# Changes to a minibinder against a TSR2 homolog

The target was the pre-rRNA-processing protein TSR2 homolog from Lamiales.

Target sequence: MNPAPTAEAAAQLQEGINLVLSRWTALRMAVENEWGGRTSAQKSQQFSRDIFHRLTQSKELYIHEVNNMLEEFMLSLNTEIEDGSIEEIAEKMMVMREECLQGNYDSVTTLKKTNVTSLSYCRQPGINDENDSSDDDDDDDDDDDDDMAGEN

Starting binder sequence: SSMAEVIRDARFVVKQLRRIVKKNPELQEEYGDEFDEARDALKEIRDDEPEALRKEIIGLYNFIRRNENNPSLSPQSRRMLRALRPLLEALLQ

The predicted pose of the binder on its target:
């Protein structure tokens, strides 16, 4: 692990992580609609802490490791991602990590200044549409290219 | 939103719709090929092809509007369609 981040670098990085995650369309949809069950928001909060620790405690960190954490997290919310956003989110996190560890907070500062007007369409997604409790995840259908039928 | 962001959101929607459609045999038969083609088309759309992108998004939106109250779908699937509708509406603006 590189030298531990300063208190300022750690705070800036955690804030940047939270901003990046809060603006991730797939995650917002999954949490707001409780696709991982009633604890979806708690899972997201814990993930933010877990990814922060991974970014700060690894001396060498490869982007594919961040990709895997993001994919596994979204799967825990019963959400499969094939839109390229996992890679985009991972890249943003790796850039912020590198900058914050050098005392550069430009990317985090830019996130703080970014207008969130493009997110207005999510003000009440499904808030008052359904009166049902979360079911078990019964639409886990990731078999669009499973090879279990072609297995030798 | 940039063209790349719009494409990414459209691809996210296609993946969720394909999951819903696969759980309903009638919808899979009717829409399965269309959504496979949409998935492939969205991977190939270039920044100078906004009308191709809009055509794909309109198709996704029309499917959602036709099916968001479809009683053959599970309540969870209908909630997902209703949640995805405003995302597509924003992309069409």
């Amino acid at each position: 692990m590189n030298p531990a981040p300063t208190a300022e670098a750690a705070a800036q990085l955690q804030e940047g992580i939270n901003l990046v995650l809060s603006r991730w369309t797939a995650l917002r949809m999954a949490v707001e609609n409780e696709w991982g069950g009633r604890t979806s928001a708690q899972k997201s909060q814990q993930f933010s802490r877990d990814i922060f620790h991974r970014l700060t405690q690894s001396k060498e960190l490869y982007i594919h490791e961040v990709n895997n954490m993001l994919e596994e997290f979204m799967l825990s919310l019963n959400t499969e991602i094939e839109d390229g956003s996992i890679e985009e989110i991972a890249e943003k996190m790796m850039v912020m990590r590198e900058e914050c560890l050098q005392g550069n907070y430009d990317s985090v500062t830019t996130l703080k200044k970014t207008n969130v007007t493009s997110l207005s369409y999510c003000r009440q997604p499904g808030i008052n549409d359904e009166n049902d409790s979360s079911d078990d995840d019964d639409d886990d259908d990731d078999d669009d290219d499973d090879d279990m039928a072609g297995e030798n | 939103s940039s063209m790349a962001e719009v494409i990414r959101d459209a691809r996210f929607v296609v993946k969720q719709l394909r999951r819903i459609v696969k759980k309903n045999p009638e919808l899979q038969e009717e829409y399965g090929d269309e959504f496979d083609e949409a998935r492939d088309a969205l991977k190939e759309i270039r920044d100078d092809e906004p009308e191709a992108l809009r055509k794909e998004i309109i198709g996704l939106y029309n499917f959602i509007r036709r099916n968001e109250n479809n009683p053959s779908l599970s309540p969870q699937s209908r909630r997902m369609l209703r949640a995805l509708r405003p995302l597509l509406e924003a992309l069409l603006q």

All complexes were modeled, and the outcomes drawn from them are predictions rather than measurements.

## R11E and R19I

The variant carrying R11E and R19I ranked worse than the starting design, which remained the reference. In binder helix 1, Arg11 and Arg19 had hydrogen-bonded to the target backbone at Glu82 and Asn78, respectively. Their replacements still lay against target Asp83 and Glu80 but made neither bond. A negative charge beside Asp83 may have hurt, although the two changes were not separated.

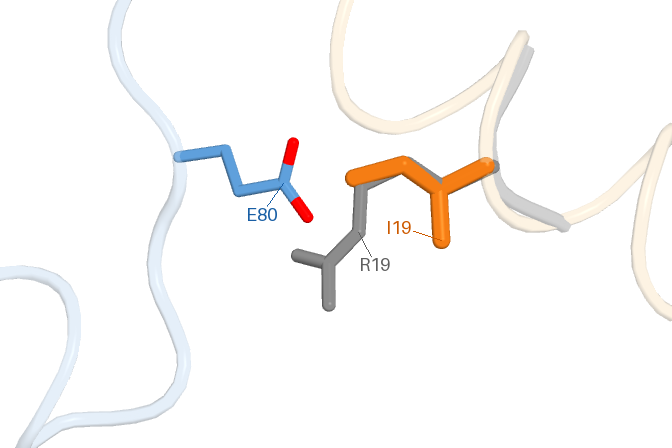
R19I near target Glu80, with the old binder laid onto the new pose, the old side chain in gray, the new one in orange and the target in blue. Here and below, any dashes link polar atoms that lie close in one sampled model; a bond that most other predictions lack is treated as absent in the text.

## K43F and A83G

Together, K43F and A83G came out ahead in the prediction and became the reference. Lys43 in binder helix 2 had lacked a steady partner, whereas Phe43 rested against target Glu82. Gly83 in helix 4, like the alanine, only grazed target Met29 and Asn33.

The binder moved, bringing its Gln76 and Leu84 into contact with target Trp35, while its Arg11 and Lys15 lost their polar links to Glu82. Either the added ring or the removed methyl group could have encouraged this seating.

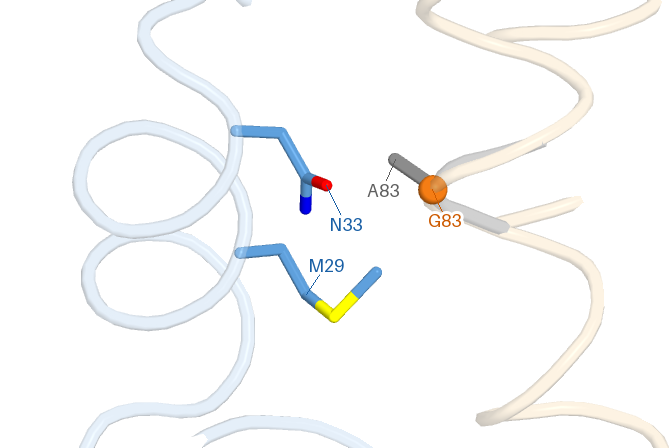
A83G beside target Met29 and Asn33, with the old binder overlaid on the new pose.

## R79N

R79N was predicted to be advantageous and was carried forward. Binder Arg79 in helix 4 had formed a salt bridge with Asp141 in the target's acidic tail. Asn79 instead hydrogen-bonded to the backbone of target Asn33, and binder Arg8 gained packing against target Glu88. A short amide bonded to a helix may locate the binder better than a long side chain reaching for a probably mobile tail.

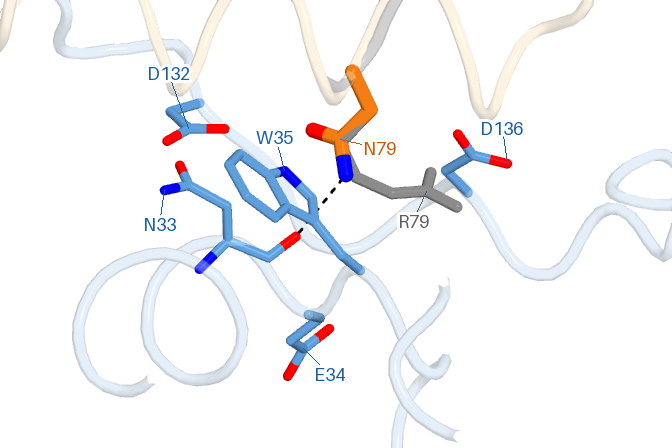
R79N with target Asn33, Glu34 and Trp35, the old binder overlaid on the new pose.

## L84I and L87F

The L84I and L87F variant ranked far worse and was dropped. Both helix 4 residues kept their partners and added others: Ile84 reached target Met29, and Phe87 reached target Thr25. Elsewhere, binder Lys15 replaced Arg18 in a salt bridge with target Glu82, and binder Arg8 lost its packing against Glu88. The contacts did not readily explain so large a decline, though the new side-chain shapes may have fitted poorly.

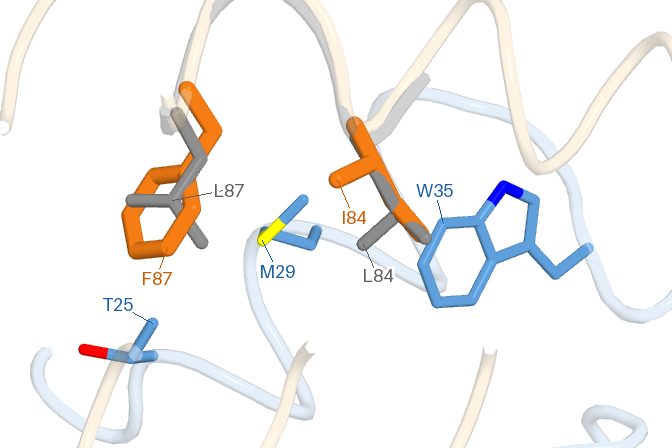
L87F and L84I among target Thr25, Met29 and Trp35, with the old binder superimposed on the new pose.

## K15R and E89Q

K15R with E89Q came out behind, leaving the reference unchanged. Binder Arg15 reproduced the lysine's contacts with target Glu80 and Glu82, including the Glu80 salt bridge, and position 89 had no steady partner in either form. Binder Arg8 lost its packing against target Glu88, but the cause of the decline was unclear.

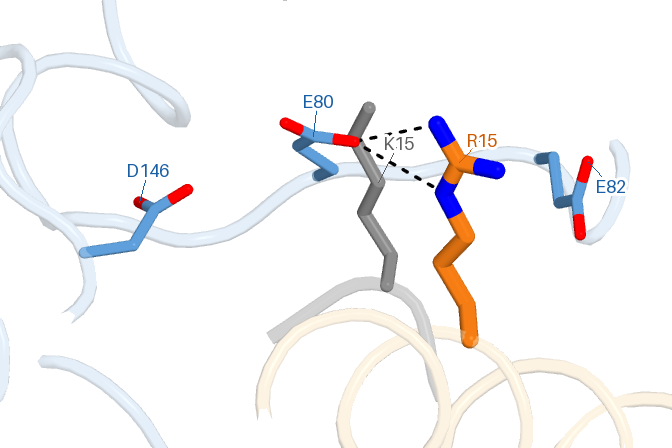
K15R with target Glu80, Glu82 and Asp146.

## L87E

On its own, L87E was predicted to be severely damaging and was discarded. Binder Glu87 retained the leucine's contact with target Met29 and added a salt bridge to target Arg28. That ion pair apparently could not repay the cost of putting a carboxylate against a nonpolar methionine.

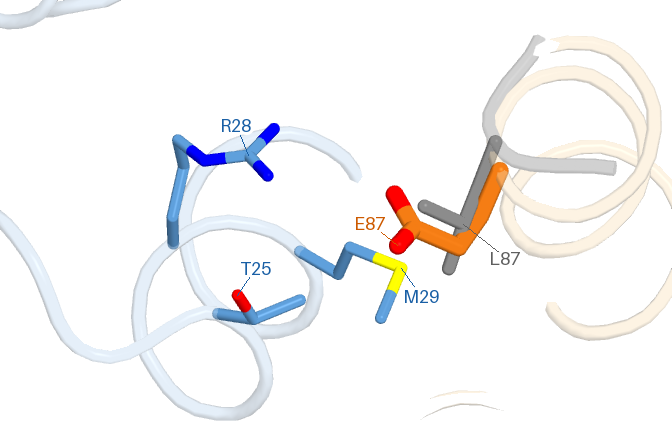
L87E beside target Thr25, Arg28 and Met29.

## R8W

R8W ranked far worse than the reference and was not kept. Arg8 in binder helix 1 had lain against target Asp83, Ser85 and Glu88, forming a salt bridge with the last. With tryptophan, the binder could not be placed reliably. A bulky, neutral ring was probably a poor match for this acidic patch.

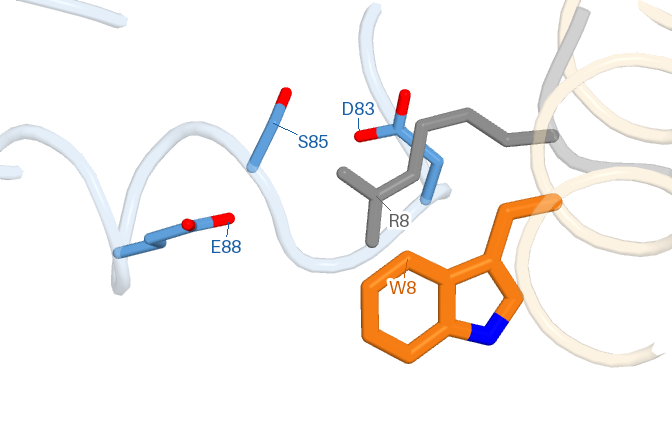
R8W with target Asp83, Ser85 and Glu88.

## R8E

The charge reversal R8E also came out far behind and was dropped. The binder's placement was again too uncertain to describe new contacts. Glutamate would be expected to repel target Asp83 and Glu88, and both replacements at position 8 pointed to a need for arginine's charge or reach.

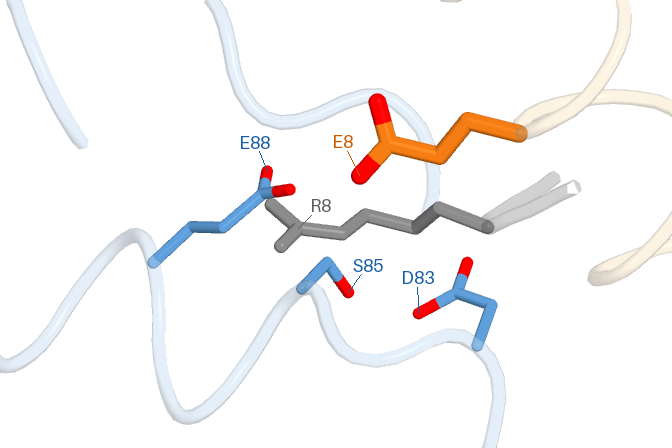
R8E with target Asp83, Ser85 and Glu88.

## G83V and A90S

Combining G83V with A90S was predicted to be strongly damaging, so the reference stood. Binder Val83 pressed against target Asn33, which glycine had only brushed, and Ser90 made faint contact with target Tyr121. Binder Asp9 and Lys15 gained polar links, but Arg19 lost its bond to target Asn78, Phe43 left target Glu82, and Arg8 lost packing against Glu88. Added bulk at position 83 may have nudged helix 4 out of place.

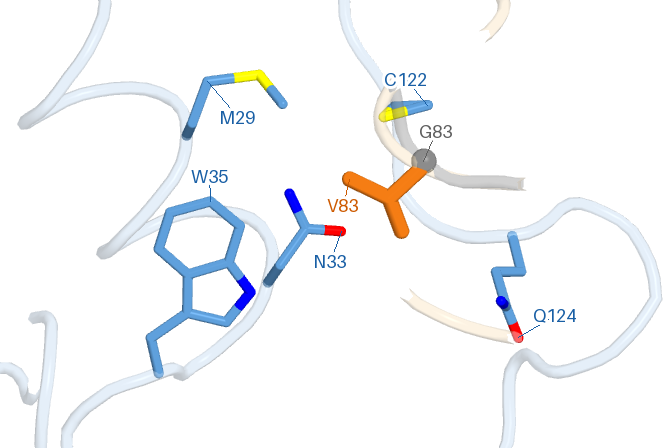
G83V with target Met29, Asn33 and Trp35, the old binder overlaid on the new pose.

## R18L and R19K

R18L and R19K were predicted to be tolerated, ranking about level with the reference without replacing it. Binder Leu18 gave up the arginine's salt bridge to target Glu82. Lys19 kept the backbone bond to target Asn78 and contact with Glu80, but lost the salt bridges to Glu80 and Asp144. These ion pairs therefore appeared dispensable.

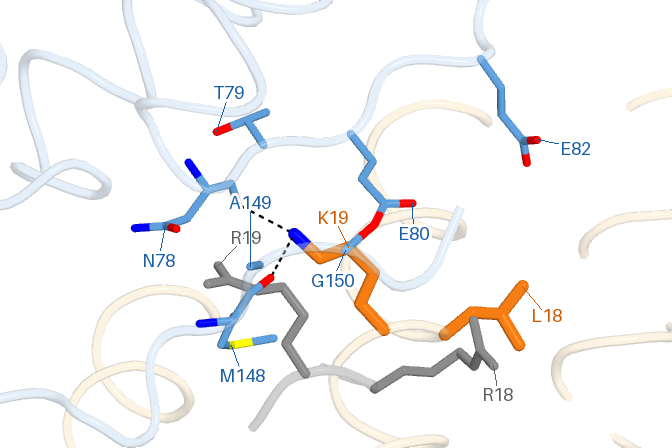
R19K and R18L with target Asn78, Thr79, Glu80 and Glu82.

## F43I and G83L

The variant with F43I and G83L ranked far worse and was set aside. Binder Ile43 lost the phenylalanine's contact with target Glu82. The binder took a different pose, with Leu83 against target Ile63, Glu91 and Met94. As with valine, a large residue at position 83 may not have fitted the original site, though neither was tested alone.

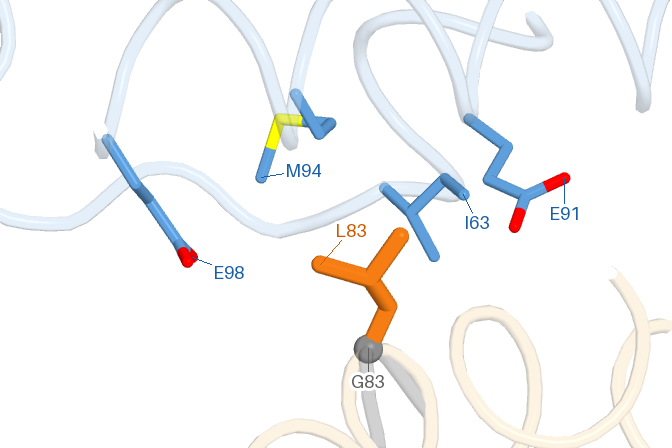
G83L with target Ile63, Glu91 and Met94, the old binder superimposed on the new pose.

## F12Y and N79Y

F12Y plus N79Y came out behind in the prediction and was not retained. Binder Tyr12 kept target Ala26 and Ile81 as neighbors but exchanged Trp35 and Thr79 for Met29. Binder Tyr79 preserved the bond to target Asn33 and also touched Trp35. Elsewhere, binder Asp9 engaged target Thr25, while Arg8 and Phe43 lost packing. A hydroxyl at position 12 may have suited its largely nonpolar surroundings poorly, but either change could have been responsible.

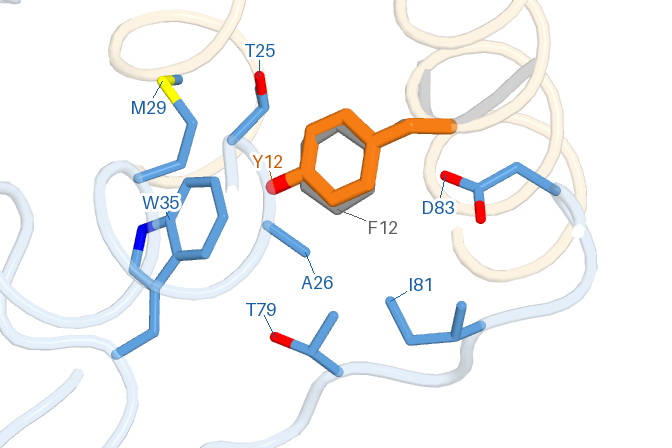
F12Y among target Ala26, Met29, Trp35 and Ile81, with the old binder overlaid on the new pose.

## K22E and L84M

With K22E and L84M, the design ranked about the same, and the reference was kept. Binder position 22 had no steady partner before or after. Met84 held the leucine's contact with target Trp35 and extended to Met29, suggesting that a flexible hydrophobic side chain could stand in here.

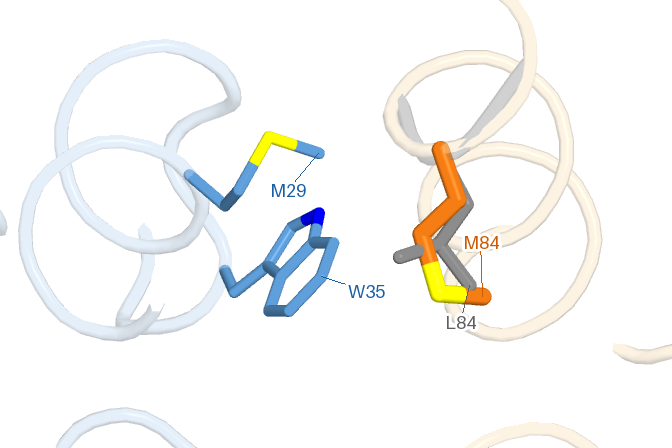
L84M beside target Met29 and Trp35, with the old binder overlaid on the new pose.

## Q76L and M80K

Q76L with M80K ranked better and became the reference. In binder helix 4, Leu76 settled against target Trp35 and Asn78, which glutamine had only skimmed. Lys80 maintained the methionine's contact with Trp35 and added a hydrogen bond to the Asn78 backbone. Lysine can serve both roles, having a hydrocarbon stem and a hydrogen-bonding tip. Together, these gains seemingly outweighed binder Phe12 losing target Ile81 and binder Arg19 losing its own bond to Asn78.

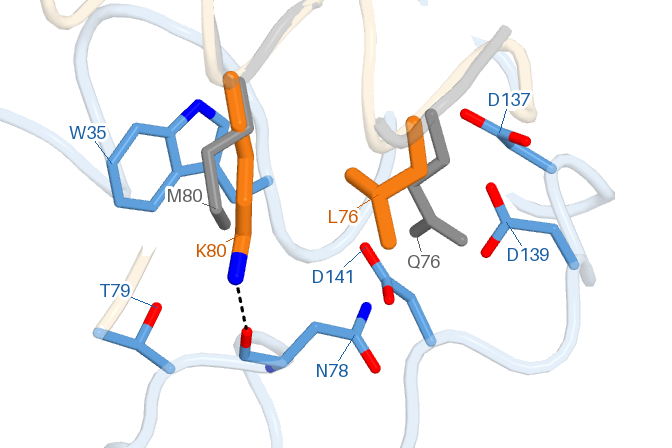
Q76L and M80K with target Trp35, Asn78 and Thr79, the old binder superimposed on the new pose.

## R11A and R19E

R11A and R19E came out roughly even with the reference and were not adopted. Binder Ala11 retained only a trace of the contact with target Asp83. Glu19 lost the arginine's salt bridges to target Glu80 and Asp142 and its backbone bond to Asp141, and sat near the like charge of Glu80. Binder Phe43 also left target Glu82. New contacts from binder Arg8, Lys15 and Gln16 may have compensated.

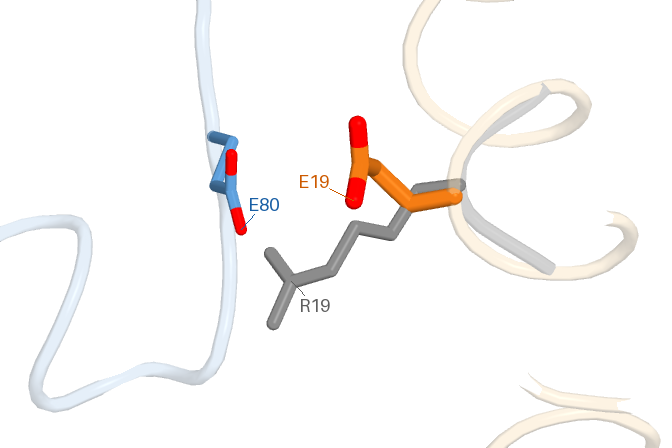
R19E near target Glu80, with the old binder overlaid on the new pose.

## The final design and what the predictions favor

The best design carried K43F, Q76L, R79N, M80K and A83G. It ranked far better than the start, and its interface was modeled with confidence.

Final binder sequence: SSMAEVIRDARFVVKQLRRIVKKNPELQEEYGDEFDEARDALFEIRDDEPEALRKEIIGLYNFIRRNENNPSLSPLSRNKLRGLRPLLEALLQ

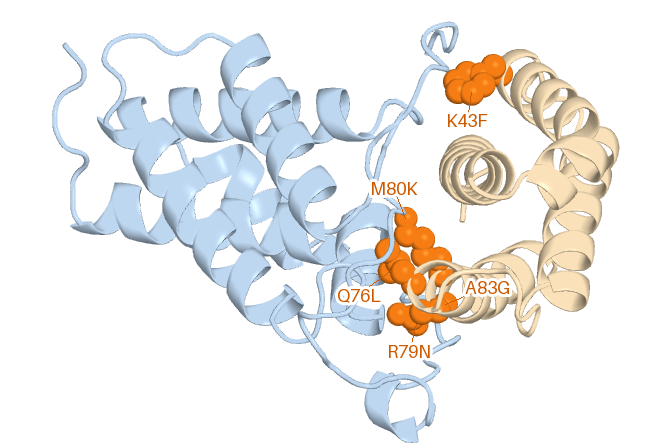
The final complex, with the target in pale blue, the binder in pale orange and side chains that differ from the start as orange spheres.

The predictions favor a binder that meets the target's acidic surface with helix 1 and covers target Met29 and Trp35 with help from helix 4. Binder Arg8, paired with target Glu88, and a nonpolar Leu87 against Met29 had the clearest support from single changes, along with Asn79 bonded to the Asn33 backbone. Paired changes supported binder Phe12, Phe43, Leu76, Lys80 and a very small residue at position 83, with leucine or methionine at 84.

The predictions argue against removing the positive charge at binder position 8 or placing an acid at 87 and, less directly, against bulk at 83. Binder positions 18, 19 and 22 appeared more forgiving. An extra contact or salt bridge was not in itself a sign of better predicted binding.